The target is a helix-turn-helix transcriptional regulator from Actinomycetes.

Target sequence: MRDFVRGAVRLHILHHAAEQEIHGAWMTEELARHGYRISPGTLYPTLHRLEGEGLLTSRQEAVDGKVRRLYRATDAGHAALAEDRAALAELVREVLPGFRVVQTGPAGAGAAASGADGAHREASTESR

Starting minibinder sequence: PPVDVDDPEALMDAIYYHQDRGRYGEILPLVERNPERYRRAARAFGEDPDRFYAEIRRKHAAQ

All structures and effects described here are computed predictions, and none rests on a binding measurement.

## Design 1: position 45

Tyrosine in place of Phe45, in the binder's third helix, gives a predicted loss against the starting design. Phe45 rests against target Pro40 and Tyr44, and its backbone hydrogen-bonds to that of target Gly41. The variant cannot be placed reliably on the target, so a poor fit for the added hydroxyl is only an inference.

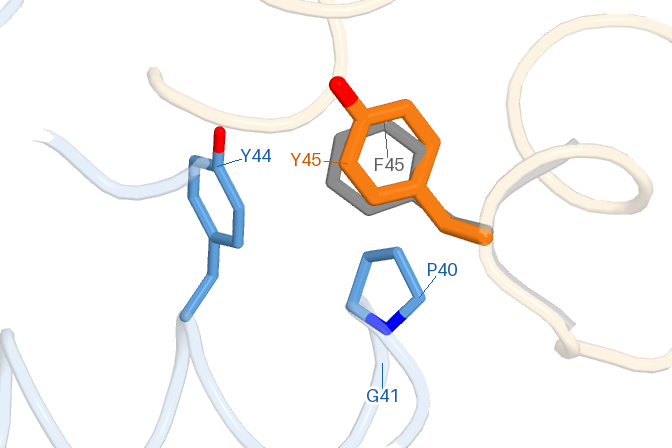
Tyrosine (orange) in place of binder Phe45 (gray), overlaid on the starting pose, with target Pro40, Gly41 and Tyr44 in blue. These views use one predicted model apiece and draw its polar contacts as dashes; the text counts only contacts that most of the models share.

## Design 2: position 13

Tyrosine in place of Asp13, in the binder's first helix, is expected to reduce affinity. The aspartate forms a salt bridge with target Arg69, hydrogen-bonds to target His48 and touches target Tyr44. No dependable complex emerges for the variant, but a bulky, neutral ring could not keep the charge pairing.

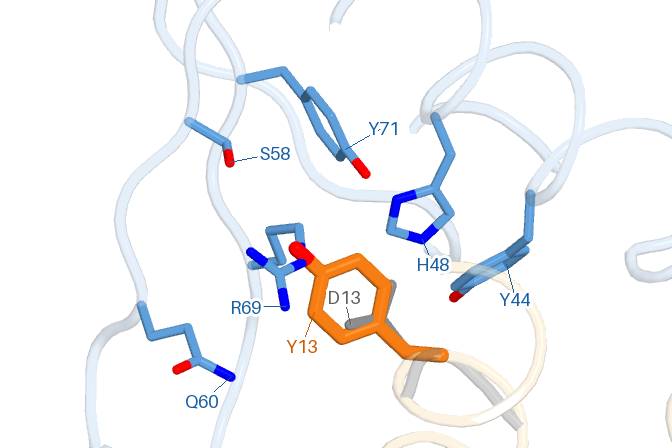
Tyrosine in place of binder Asp13, overlaid on the starting pose near target Tyr44, His48 and Arg69.

## Design 3: position 9

With serine in place of Glu9, in the binder's first helix, predicted binding is reduced. Glu9 lies against target Tyr44 and hydrogen-bonds to it. Serine is uncharged and may be too short to do the same, although its own contacts are uncertain.

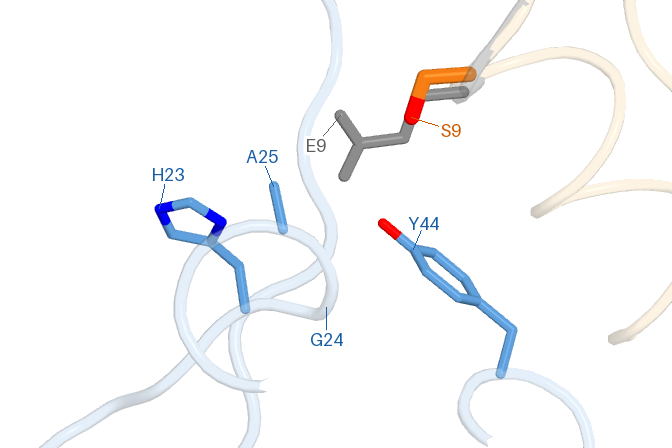
Serine in place of binder Glu9, overlaid on the starting pose near target Ala25 and Tyr44.

## Design 4: position 17

Glutamate in place of Tyr17, in the binder's first helix, brings a predicted loss. The tyrosine sits against target His48 and Arg69, whose flat side chains suit an aromatic partner. The variant's binding mode is unresolved, but the result suggests that a negative charge near the arginine does not make up for the ring.

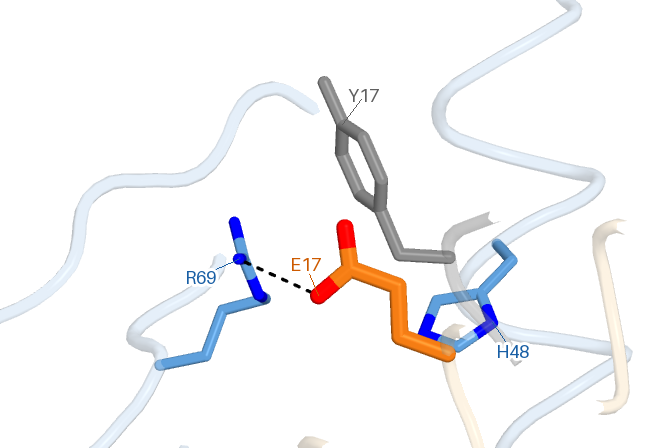
Glutamate in place of binder Tyr17, with target His48 and Arg69.

## Design 5: position 21

Glutamate in place of Arg21, in the binder's first helix, is expected to reduce affinity. Arg21 only grazes target His48 and Glu51. The charge reversal plausibly creates repulsion with that target glutamate, though the modelled complex is too uncertain to confirm it.

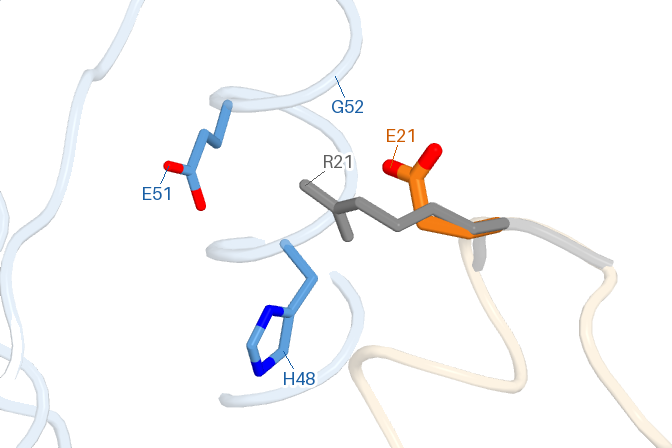
Glutamate in place of binder Arg21, overlaid on the starting pose near target His48, Glu51 and Gly52.

## Design 6: position 45

Lysine in place of binder Phe45 gives a predicted loss, and the starting design remains the current lead. A flexible, charged chain is probably a poor replacement for a nonpolar ring against target Pro40 and Tyr44. Where the lysine would settle is unclear.

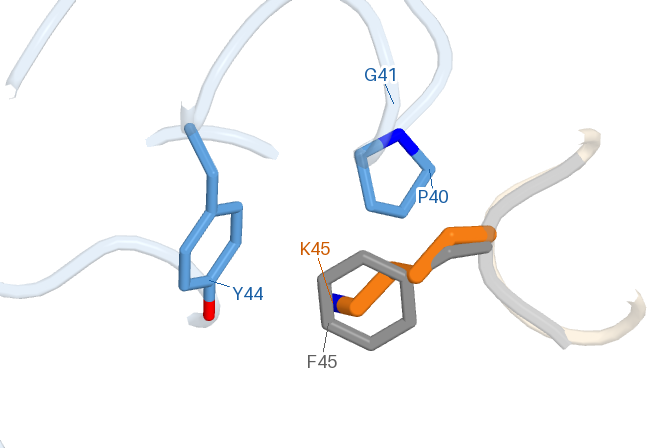
Lysine in place of binder Phe45, overlaid on the starting pose beside target Pro40, Gly41 and Tyr44.

## Design 7: position 20

Glutamate in place of Asp20, in the binder's first helix, produces a large predicted gain, and this design becomes the current lead. Both acids lie against target His48 and Arg49, while elsewhere binder Phe45 gains packing against target Gly41. The extra methylene may let the carboxylate sit more comfortably near the arginine. No new salt bridge appears, however, and the contacts explain little of so large an effect.

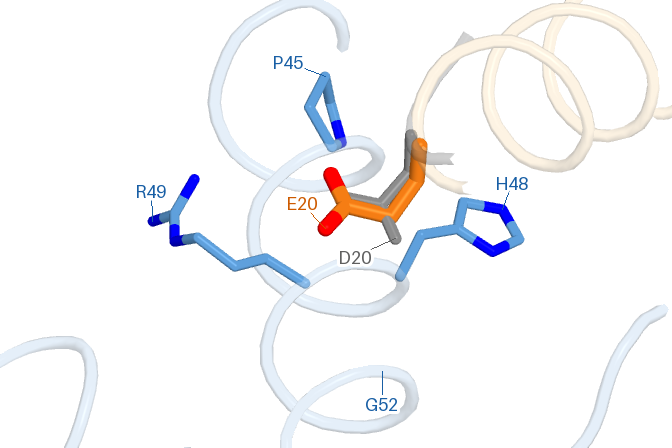
Glutamate in place of binder Asp20, with target Pro45, His48 and Arg49.

## Design 8: position 45

Tyrosine in place of binder Phe45, now alongside Glu20, is expected to reduce affinity sharply. In the current lead, Phe45 fits against target Pro40, Gly41 and Tyr44, whereas the variant finds no well-defined position on the target. This largely nonpolar patch may have little room for a hydroxyl.

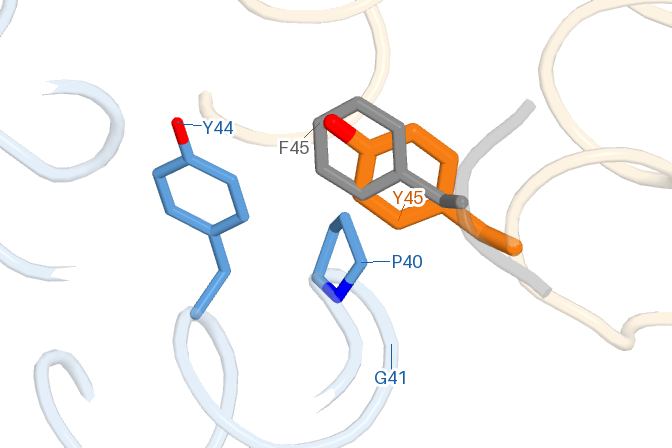
Tyrosine in place of binder Phe45, with target Pro40, Gly41 and Tyr44.

## Design 9: position 16

Aspartate in place of Tyr16, in the binder's first helix, causes a large predicted loss. Tyr16 leans on target Tyr44 and Pro45. The variant yields no trustworthy arrangement, but a short, charged side chain would presumably cover these rings poorly and be costly to shield from water.

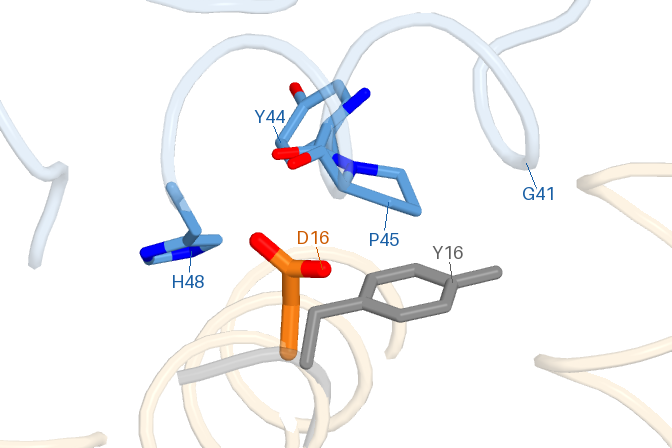
Aspartate in place of binder Tyr16, overlaid on the current lead's pose near target Tyr44 and Pro45.

## Design 10: position 37

With serine in place of Arg37, in the binder's third helix, predicted binding is improved, and Ser37 joins Glu20 in the current lead. Neither side chain makes lasting contact with the target. Elsewhere, binder Asp7 gains a salt bridge with target Arg68, and binder Phe45 loses its packing against target Gly41. The benefit appears indirect, perhaps because a less positive binder better suits an arginine-rich site.

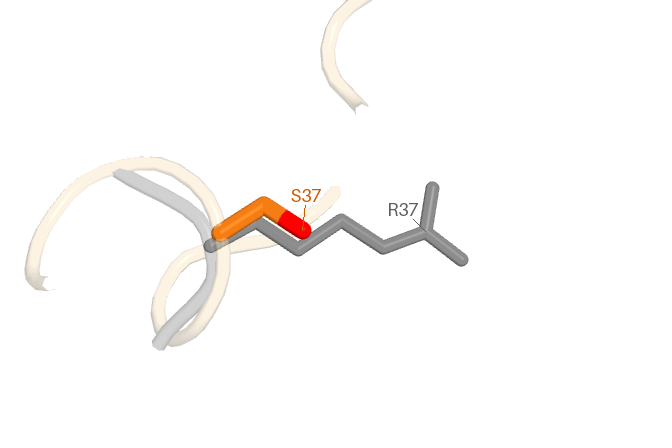
Serine in place of binder Arg37, with no target residue close enough to be shown.

## Design 11: position 29

Aspartate in place of Pro29, in the binder's second helix, is expected to enhance affinity, and it is carried forward with Glu20 and Ser37. The position has no persistent target partner before or after. Binder Tyr16 now reaches target His48 and binder Phe45 regains its packing against target Gly41, while binder Asp13 loses touch with target Tyr44. Removing a proline may relax the helix, or the added negative charge may help; this design cannot separate the two.

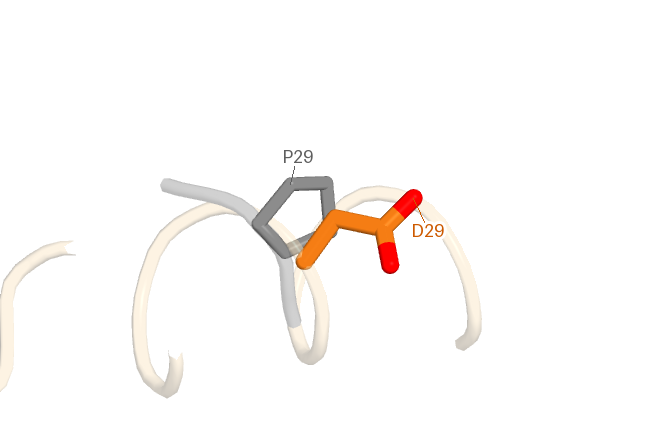
Aspartate in place of binder Pro29, with no target residue near enough to appear.

## Design 12: position 13

Glutamate in place of binder Asp13 leads to a large predicted loss. The longer acid touches target Tyr44, His48 and Arg69 and hydrogen-bonds to target Tyr71, but it gives up the hydrogen bonding to His48 and the salt bridge with Arg69. Binder Tyr16 also trades contact with target His48 for target Gly41. Because the charge is unchanged, this polar network seems to depend on aspartate's shorter reach.

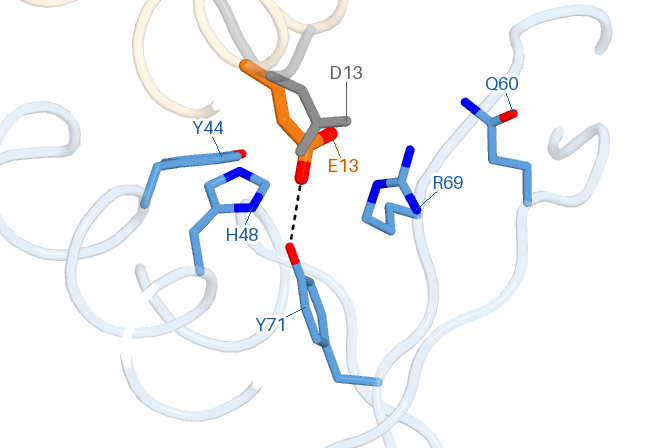
Glutamate in place of binder Asp13, with target Tyr44, His48, Arg69 and Tyr71.

## Design 13: position 13

When the current lead takes tyrosine in place of Asp13, predicted binding is greatly reduced. The substitution removes the carboxylate that engages target His48 and Arg69, and no credible bound arrangement results. Together with the glutamate variant, this suggests that both small size and negative charge matter here.

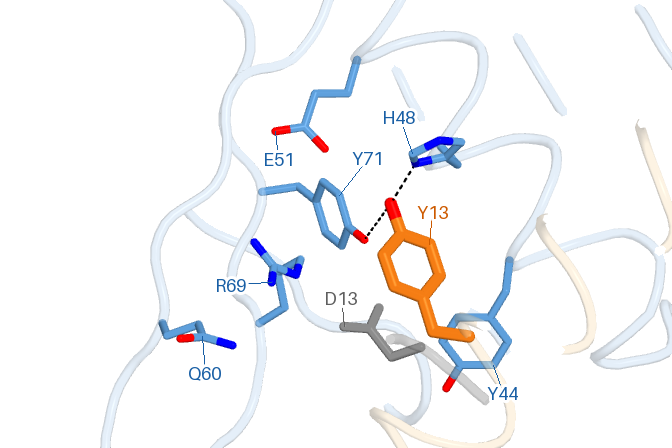
Tyrosine in place of binder Asp13, with target Tyr44, His48, Arg69 and Tyr71.

## Design 14: position 9

Arginine in place of binder Glu9 is expected to reduce affinity substantially. In the current lead, Glu9 hydrogen-bonds to target Tyr44 and also forms a salt bridge with target Arg68. The variant's placement is uncertain, but it probably turns that attraction into repulsion. The predicted loss with serine likewise points to a preference for an acid.

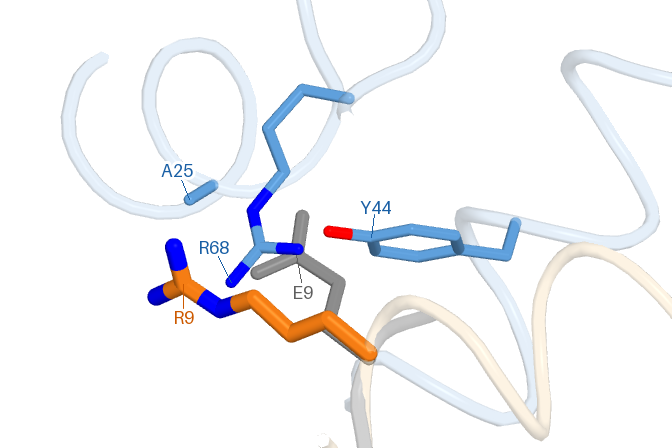
Arginine in place of binder Glu9, overlaid on the current lead's pose near target Ala25, Tyr44 and Arg68.

## Design 15: position 45

Tyrosine in place of Phe45, in a binder carrying Glu20, Asp29 and Ser37, gives a large predicted loss. The tyrosine still meets target Pro40 and Tyr44 and keeps the backbone hydrogen bond to target Gly41, but no longer nestles against that glycine. Binder Asp13 also loses its backbone hydrogen bond with target His48. The hydroxyl may therefore shift the binder enough to disturb another part of the interface.

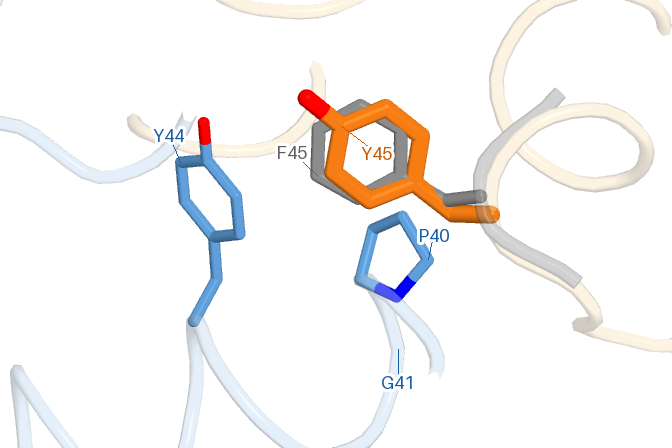
Tyrosine in place of binder Phe45, beside target Pro40, Gly41 and Tyr44.

## Design 16: position 20

With valine in place of binder Glu20, predicted binding is reduced. Valine keeps contact with target His48 and Arg49, but binder Tyr16 exchanges target His48 for Gly41, and binder Phe45 loses its packing against that glycine. A short, branched, neutral residue probably lacks the reach and charge that suit this spot.

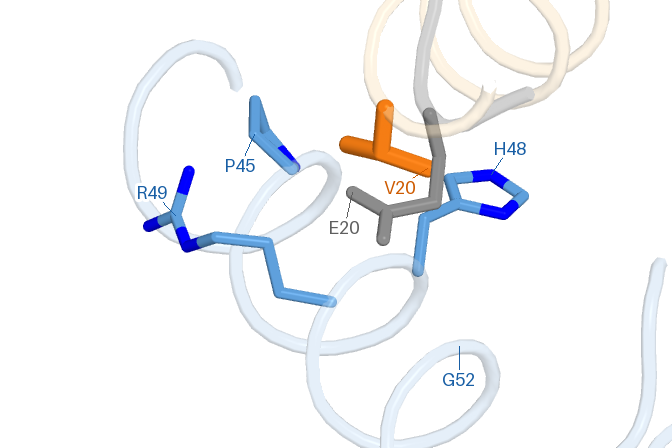
Valine in place of binder Glu20, with target Pro45, His48 and Arg49.

## Design 17: position 20

Tyrosine in place of binder Glu20 results in a large predicted loss. The ring retains contact with target His48 and Arg49 and adds target Pro45, so the contacts alone do not explain the outcome. Lost charge near the arginine and awkward bulk are possible causes.

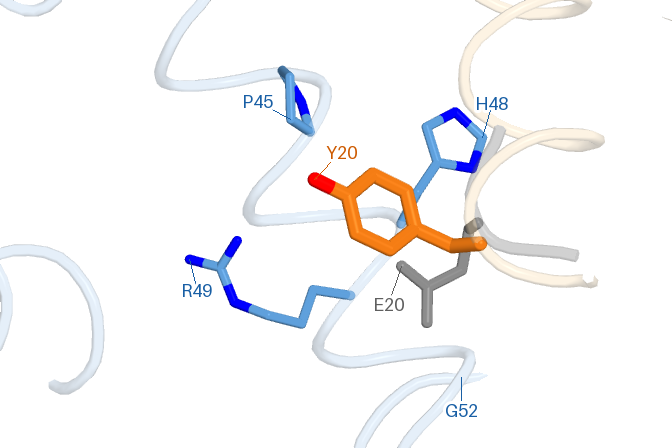
Tyrosine in place of binder Glu20, with target Pro45, His48 and Arg49.

## What the predictions favor

Design 11 is the best overall, with a confidently modelled interface and a large predicted gain over the start. It carries glutamate in place of Asp20, aspartate in place of Pro29 and serine in place of Arg37.

Final sequence: PPVDVDDPEALMDAIYYHQERGRYGEILDLVERNPESYRRAARAFGEDPDRFYAEIRRKHAAQ

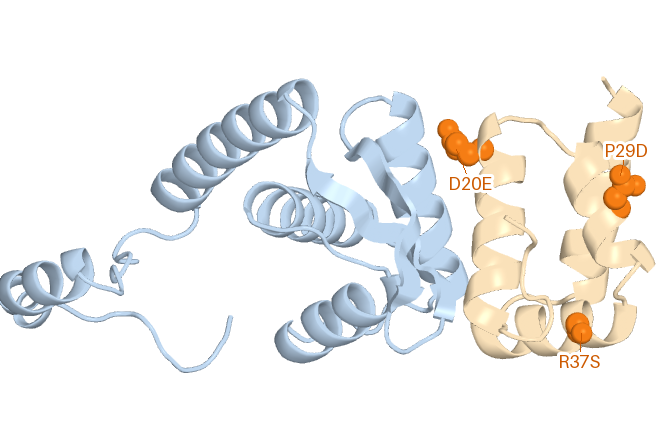
The final complex, with the target in pale blue, the binder in pale orange and the side chains that differ from the start as orange spheres.

The predictions favor a binder whose first helix presents acids of particular lengths: Glu9 for target Tyr44 and Arg68, the shorter Asp13 for target His48 and Arg69, and Glu20 beside target His48 and Arg49. Salt bridges from binder Asp7 to target Arg68 and from binder Arg21 to target Glu51 complete the charge pattern. Aromatic residues supply much of the packing, with binder Tyr16 against target Tyr44, Pro45 and His48, binder Tyr17 against target His48 and Arg69, and binder Phe45 against target Pro40, Gly41 and Tyr44. Away from the interface, Asp29 and Ser37 are favored in the binder, apparently for indirect reasons.

The predictions argue against reversing the binder's charge at position 9 or 21, placing serine at 9, enlarging Asp13, or replacing Tyr16 or Tyr17 with an acid. They also disfavor aspartate, valine or tyrosine at position 20, and tyrosine or lysine at position 45, where a plain nonpolar ring fares best.